User: What is the target, and where on it is the site?

Model: It is acylphosphatase from Drosophila, an enzyme that hydrolyzes acyl phosphates. The site is a mostly helical surface mixing hydrophobic and charged side chains.

User: Here is the target: MASVFACEFEVFGKVQGVYFRRHAEIKAKTLGLRGWCMNTASGTVRGYIEGPRVEVNLMKEWLKTTGSPSSNVQKAVFSTDHEKRDYAFKNFQILPDMHKDSHHQHHHRNQHHHQQTSHREKTKRH

And here is the starting design, a 64-residue minibinder: SVAEQYRANAQLFERYFAKVIKTFMSGKSEGEKQREMDGYQAKQQVLLKKLRGLAAEMAALAAQ

Folding the sequences together gives this model.
Amino acid sequence: MASVFACEFEVFGKVQGVYFRRHAEIKAKTLGLRGWCMNTASGTVRGYIEGPRVEVNLMKEWLKTTGSPSSNVQKAVFSTDHEKRDYAFKNFQILPDMHKDSHHQHHHRNQHHHQQTSHREKTKRH
Amino acid sequence: SVAEQYRANAQLFERYFAKVIKTFMSGKSEGEKQREMDGYQAKQQVLLKKLRGLAAEMAALAAQ
């Protein structure tokens, strides 16, 4: 089996609420890439990709130059690519959105625990 | 040249990706969407094989 190349990424711009993660998922599956992506509380999309070198490079180029049709990518930041012997993931997944309160929010100061929080946050419960 | 072939095939790959997305976002039935997307993605897999070969060839030429 060929080497596995991997990197983390974060994409900045108009990238939430524009089907960016869905397009990334479709592209990653076509390329045979594994990993994940998610919306962050900061309005970016973060993720991780791993797979063959050419396919990883094609995905990185799309992430930084194109994105989904309705998006407007301002920049993408990538970790240094690193070579691995084995895959860490079985597929590519869209992960749940990162919540605004990253410091242990709702489960604690608000005392009611019967519900998760139909908080009206704008981070898109969509 | 090998580099020109790589660029052309990468562009064609991206054109098929745009077709996959257009089909995905269309109002077609789920069965029609799947058939069209499978067709475009099959062409993309052929292009990936070409791109891997061209990348290896460019690496070999650079080592000479």

How does it sit on the target?

Model: It has no reliable docked position. All the structures and shifts in binding here come from computation, not experiment. Each candidate is compared with the parent sequence, the best design up to that point.

User: What do Phe13→Tyr, Glu14→Asp and Phe24→Asn do in the binder's first helix?

Model: The original residues have no assignable contacts, and the candidate comes out behind in the prediction. It also lacks a dependable pose, leaving the loss unexplained.

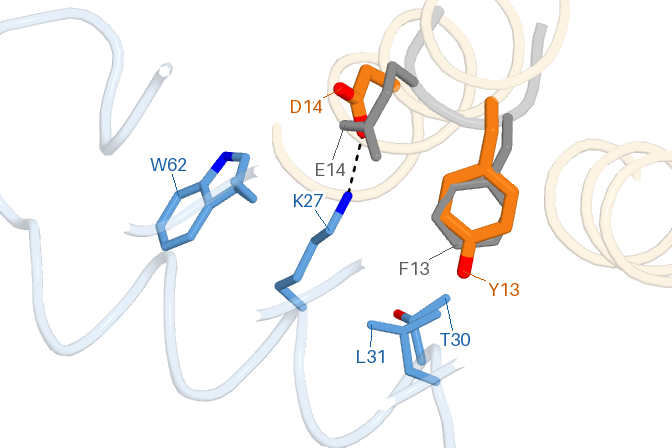
Phe13→Tyr and Glu14→Asp near target Lys27, Thr30, Leu31 and Trp62, with old side chains gray, new ones orange and target residues blue. Here and below, any dashes link polar atoms that lie close in one sampled model; the text goes by what most predictions agree on, which may be fewer bonds.

User: What about Phe17→Ser, Phe24→Met and Met25→Gln in that helix?

Model: Their original partners are equally uncertain. This set is predicted to diminish binding, and the placement stays unresolved. Shedding hydrophobic surface may be the cost, but no single change can be blamed.

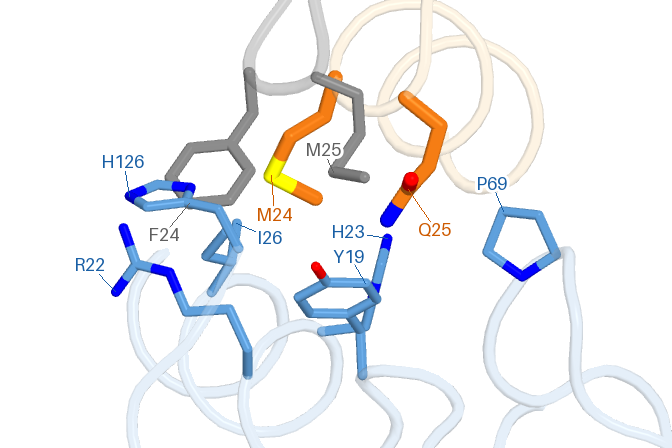
Phe24→Met and Met25→Gln near target Tyr19, Arg22, His23 and Ile26.

User: And Ser1→Asn at the N-terminus, with Gln44→Leu and Gly53→Ala in the second helix?

Model: Again there are no known contacts to start from. The modelled interface improves, and this becomes the parent sequence. A credible pose appears, with Leu44 against target Thr30, while Asn1 and Ala53 make no lasting contact. Leucine may suit threonine's methyl group, and alanine favors a helix more than glycine does, but their contributions cannot be separated.

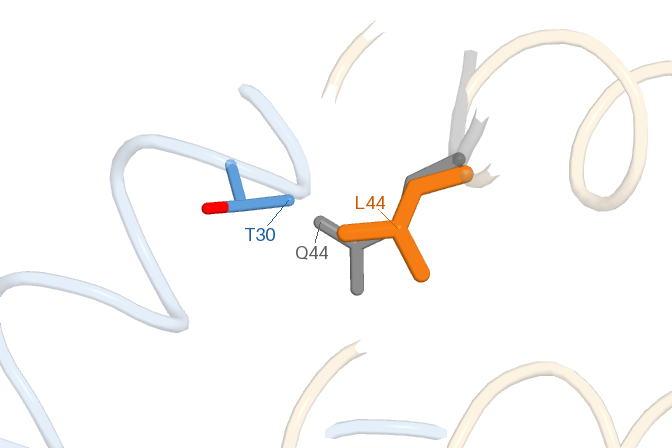
Gln44→Leu beside target Thr30.

User: How does Leu48→Tyr fare?

Model: Leu48, in the second helix, rests against target Leu31 and Glu55. The change is predicted to destabilize the complex greatly, and the pose becomes uncertain. A long ring with a polar tip probably fits poorly where leucine nestles.

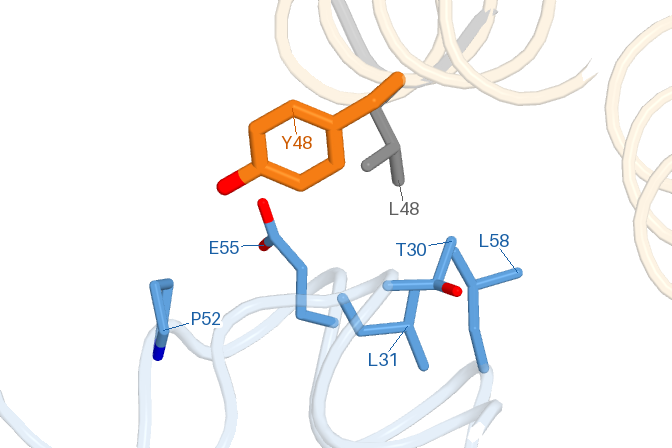
Leu48→Tyr overlaid on the earlier pose, near target Leu31, Glu55 and Leu58.

User: Suppose the changes are Phe13→Leu, Glu14→Lys and Arg52→Leu?

Model: Phe13 lies against target Leu31, and Glu14 forms a salt bridge with target Lys27. Arg52, in the second helix, touches target Val54 and pairs with Glu55. The candidate comes out far behind in the prediction, with no trustworthy pose. Plausible causes include giving up both salt bridges and placing a positive charge opposite Lys27.

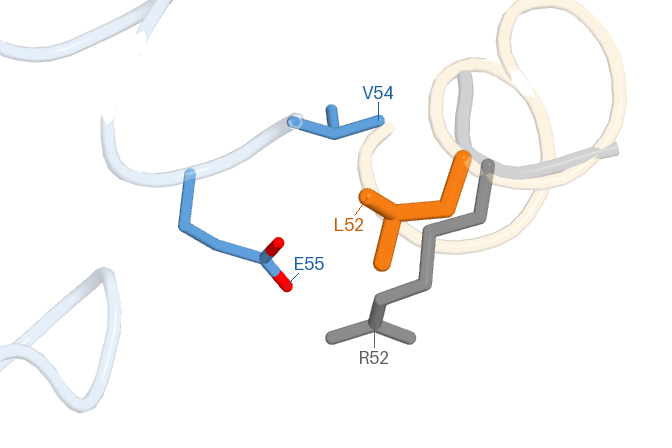
Arg52→Leu overlaid on the earlier pose, beside target Val54 and Glu55.

User: What happens with Glu14→Tyr, Ile21→Glu and Arg52→Gln?

Model: Glu14 and Arg52 supply those salt bridges, while Ile21, in the first helix, sits against target His23, Ile26 and Pro69. The modelled interface deteriorates sharply, and the binder loses its defined position. Neutral residues cannot keep the charge pairs, and a carboxylate may be costly on Ile21's largely nonpolar patch.

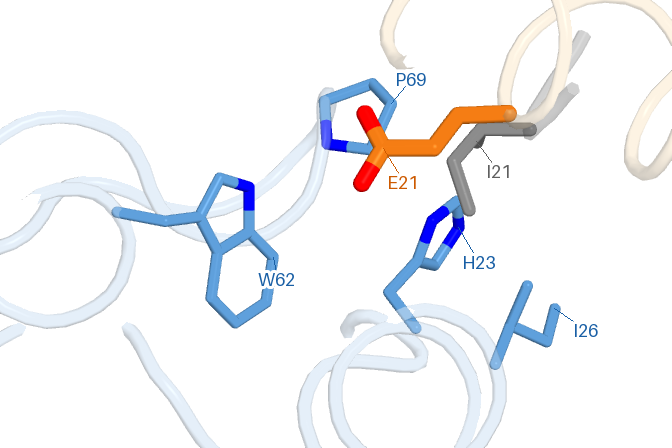
Ile21→Glu near target His23, Ile26, Trp62 and Pro69.

User: What about Asn1→Ser, Phe24→Glu and Leu44→Gln?

Model: Asn1 has no regular partner, Phe24 leans on target Ile26, and Leu44 on target Thr30. Predicted binding is essentially unchanged, so the parent sequence stays. Glu24 keeps the Ile26 contact and adds a salt bridge to target Arg22. Gln44 still meets Thr30, though binder Gln41 no longer does. Gains and losses may cancel, and leucine does not appear essential at 44.

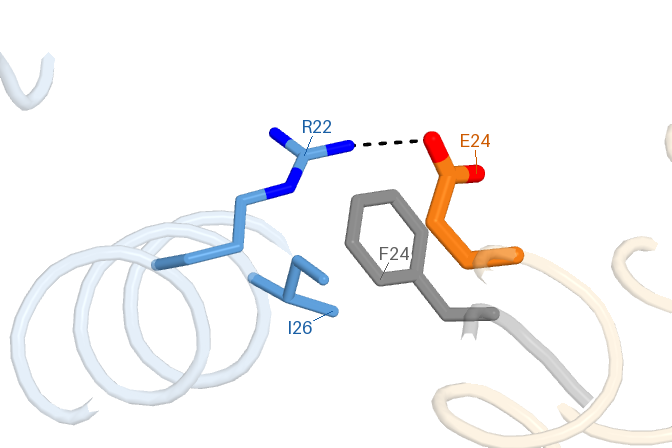
Phe24→Glu beside target Arg22 and Ile26.

User: And Glu14→Asp, Phe17→His and Ala55→Ile?

Model: Glu14 pairs with target Lys27, Phe17 lies across target Ile26 and Lys27, and Ala55, in the second helix, grazes target Val54. Together the changes are predicted to diminish binding severely, and no clear pose survives. Aspartate may fall short of Lys27, histidine is more polar than phenylalanine, and isoleucine could crowd Val54.

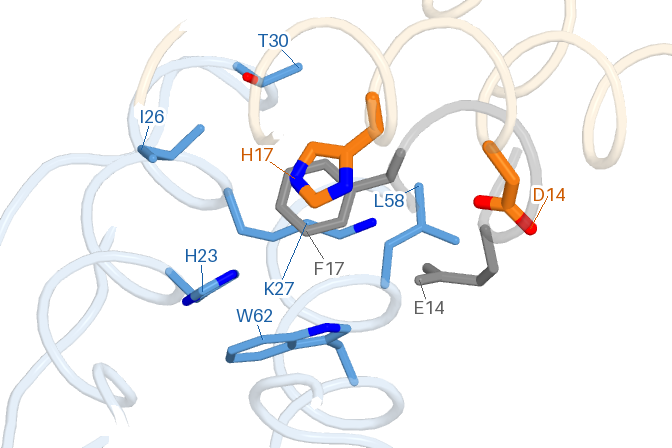
Phe17→His and Glu14→Asp near target Ile26, Lys27 and Trp62.

User: How do Phe17→Leu, Gln45→Met and Leu51→Lys compare?

Model: Phe17 covers target Ile26 and Lys27. In the second helix, Gln45 hydrogen-bonds to the backbone of target Thr30, and Leu51 meets target Leu58. This candidate comes out well behind in the prediction and cannot be placed reliably. Methionine cannot donate that hydrogen bond, lysine brings charge to a hydrophobic contact, and leucine lacks a flat ring, so all three may contribute.

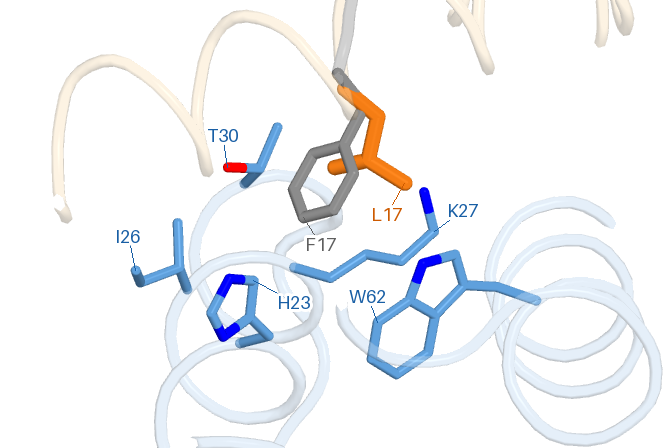
Phe17→Leu overlaid on the earlier pose, near target Ile26, Lys27 and Trp62.

User: What does Met25→Tyr do alone?

Model: Met25, late in the first helix, touches target Tyr19. The candidate comes out about level in the prediction and is not carried forward. Tyr25 lies against target His23 instead, while binder Gln41 and Leu44 lose their packing with Thr30. The position seems able to trade partners without net benefit.

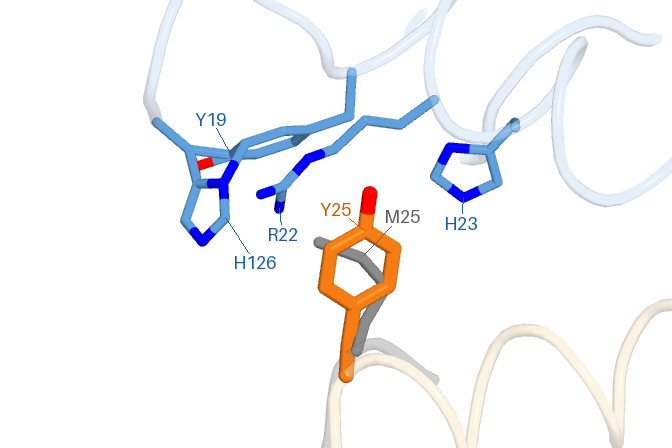
Met25→Tyr near target Tyr19, Arg22 and His23.

User: What about Leu12→Glu, Phe24→Asp and Met37→Ile?

Model: Leu12 in the first helix and Met37 in the second have no persistent target contact, while Phe24 rests on target Ile26. The set is predicted to stabilize the complex and becomes the parent sequence. Asp24 gives up Ile26 for a salt bridge with target Arg22, and Glu12 and Ile37 stay clear of the target. The bridge may help, but Glu24 made one in a candidate with no net gain, so the other two changes could matter too.

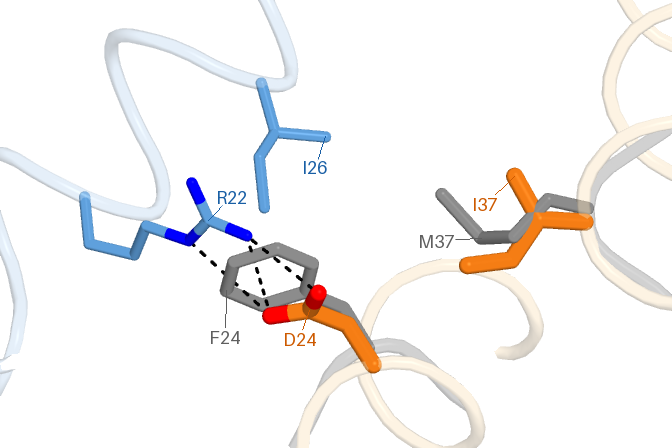
Phe24→Asp and Met37→Ile, with target Arg22 and Ile26.

User: And Ile21→Met?

Model: In this parent sequence, Ile21 contacts target His23 and Ile26. The modelled interface deteriorates badly, leaving the pose in doubt. Since methionine is also hydrophobic, the spot probably needs isoleucine's compact, branched shape as well.

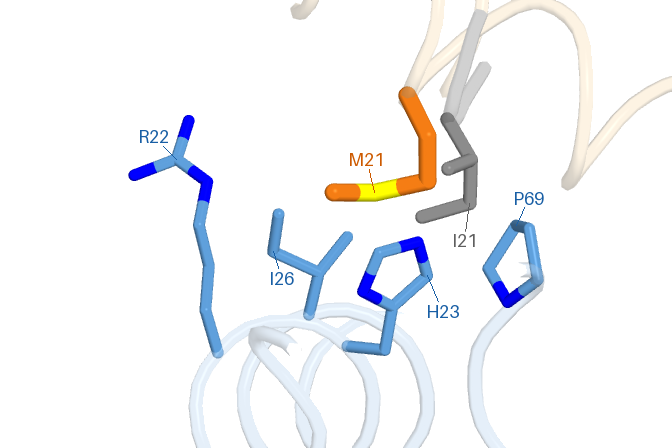
Ile21→Met near target His23, Ile26 and Pro69.

User: What comes of Ser29→Pro?

Model: Ser29 sits in the loop between the binder's helices, with no consistent target contact. The change is predicted to boost binding substantially, giving a new parent sequence. Pro29 has no steady partner either, but binder Phe17 now reaches target Trp62. Proline restricts the backbone, so it may stiffen the turn and hold the helices in a better arrangement.

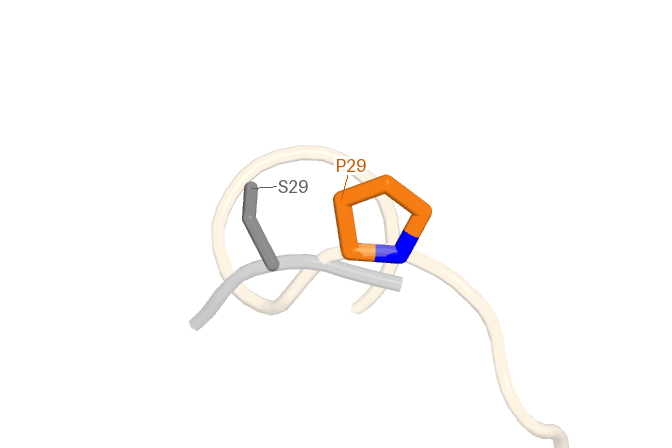
Ser29→Pro, with no target residue close enough to draw.

User: How about Phe13→Val?

Model: Phe13 rests on target Leu31, and replacing it is predicted to destabilize the complex markedly. Val13 only brushes target Leu58, and binder Gln41 and Leu44 lose their contacts with Thr30. Binder Met25 picks up Arg22 and Leu51 picks up Val54, without making up the loss. Valine is probably too short to reach Leu31, letting the binder shift.

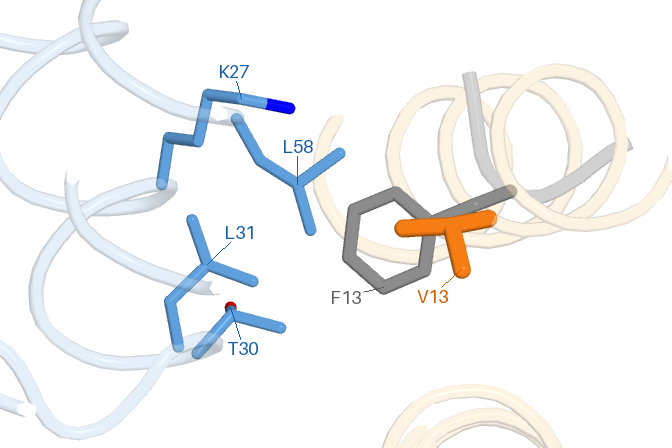
Phe13→Val near target Thr30, Leu31 and Leu58.

User: And Leu48→Ala?

Model: Leu48 still lies against target Leu31 and Glu55. The candidate falls far behind in the prediction, with no settled pose. Alanine likely leaves a gap, and since tyrosine also fares badly, the position seems to need a side chain of about leucine's size.

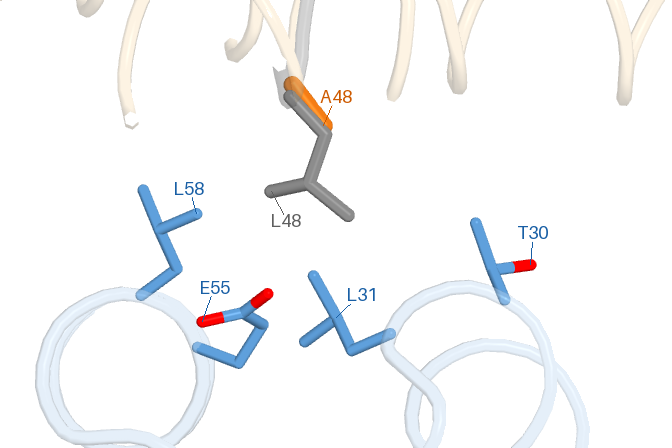
Leu48→Ala overlaid on the earlier pose, near target Leu31, Glu55 and Leu58.

User: What does Phe17→His do by itself?

Model: Phe17 now touches target Ile26, Lys27 and Trp62. The change is predicted to diminish binding greatly. His17 keeps Ile26 and Lys27 but misses Trp62, suggesting that this patch prefers a larger, nonpolar ring. That also fits the losses in the candidates carrying serine or leucine here.

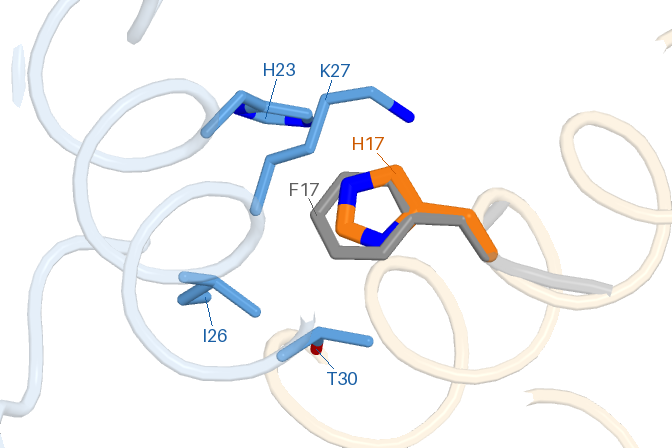
Phe17→His near target Ile26 and Lys27, with the old binder overlaid on the new pose.

User: Which design is best overall?

Model: The one carrying Ser1→Asn, Leu12→Glu, Phe24→Asp, Ser29→Pro, Met37→Ile, Gln44→Leu and Gly53→Ala comes out far ahead of the start in the prediction, with a confidently modelled interface.

Its sequence is: NVAEQYRANAQEFERYFAKVIKTDMSGKPEGEKQREIDGYQAKLQVLLKKLRALAAEMAALAAQ

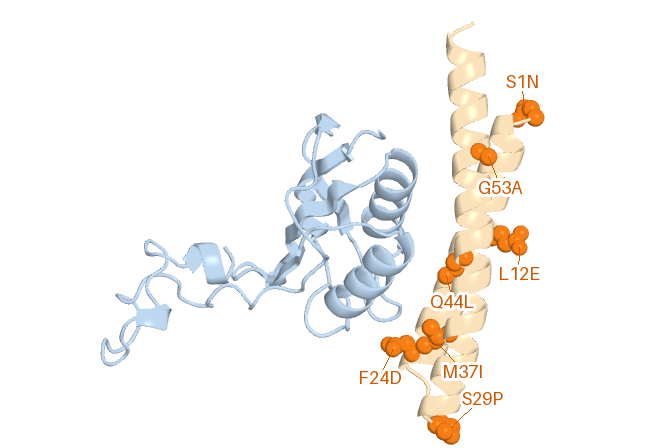
The whole final complex, with the target pale blue, the binder pale orange and side chains that differ from the start as orange spheres.

User: So what does this target want from a binder?

Model: The predictions favor closely fitted hydrophobic side chains on both helices. Single changes support binder Phe13 on target Leu31, Phe17 on Ile26, Lys27 and Trp62, Ile21 on His23, Ile26 and Pro69, and Leu48 on Leu31 and Glu55. They also favor proline at loop position 29, away from the interface.

Other preferences are less certain because they come from combined changes. These are acids at binder positions 14 and 24 facing target Lys27 and Arg22, Arg52 facing Glu55, Leu51 against Leu58, and Gln45 bonding to the Thr30 backbone. Gln41 and Leu44 also contact Thr30, while Met25 meets Tyr19 and His23. Positions 25 and 44 appear to tolerate some variation.

The predictions argue against removing the salt bridges at 14 and 52, shrinking the rings at 13 and 17, adding polarity to the hydrophobic contacts at 17, 21 and 51, or reshaping Ile21 and Leu48, even with another nonpolar residue.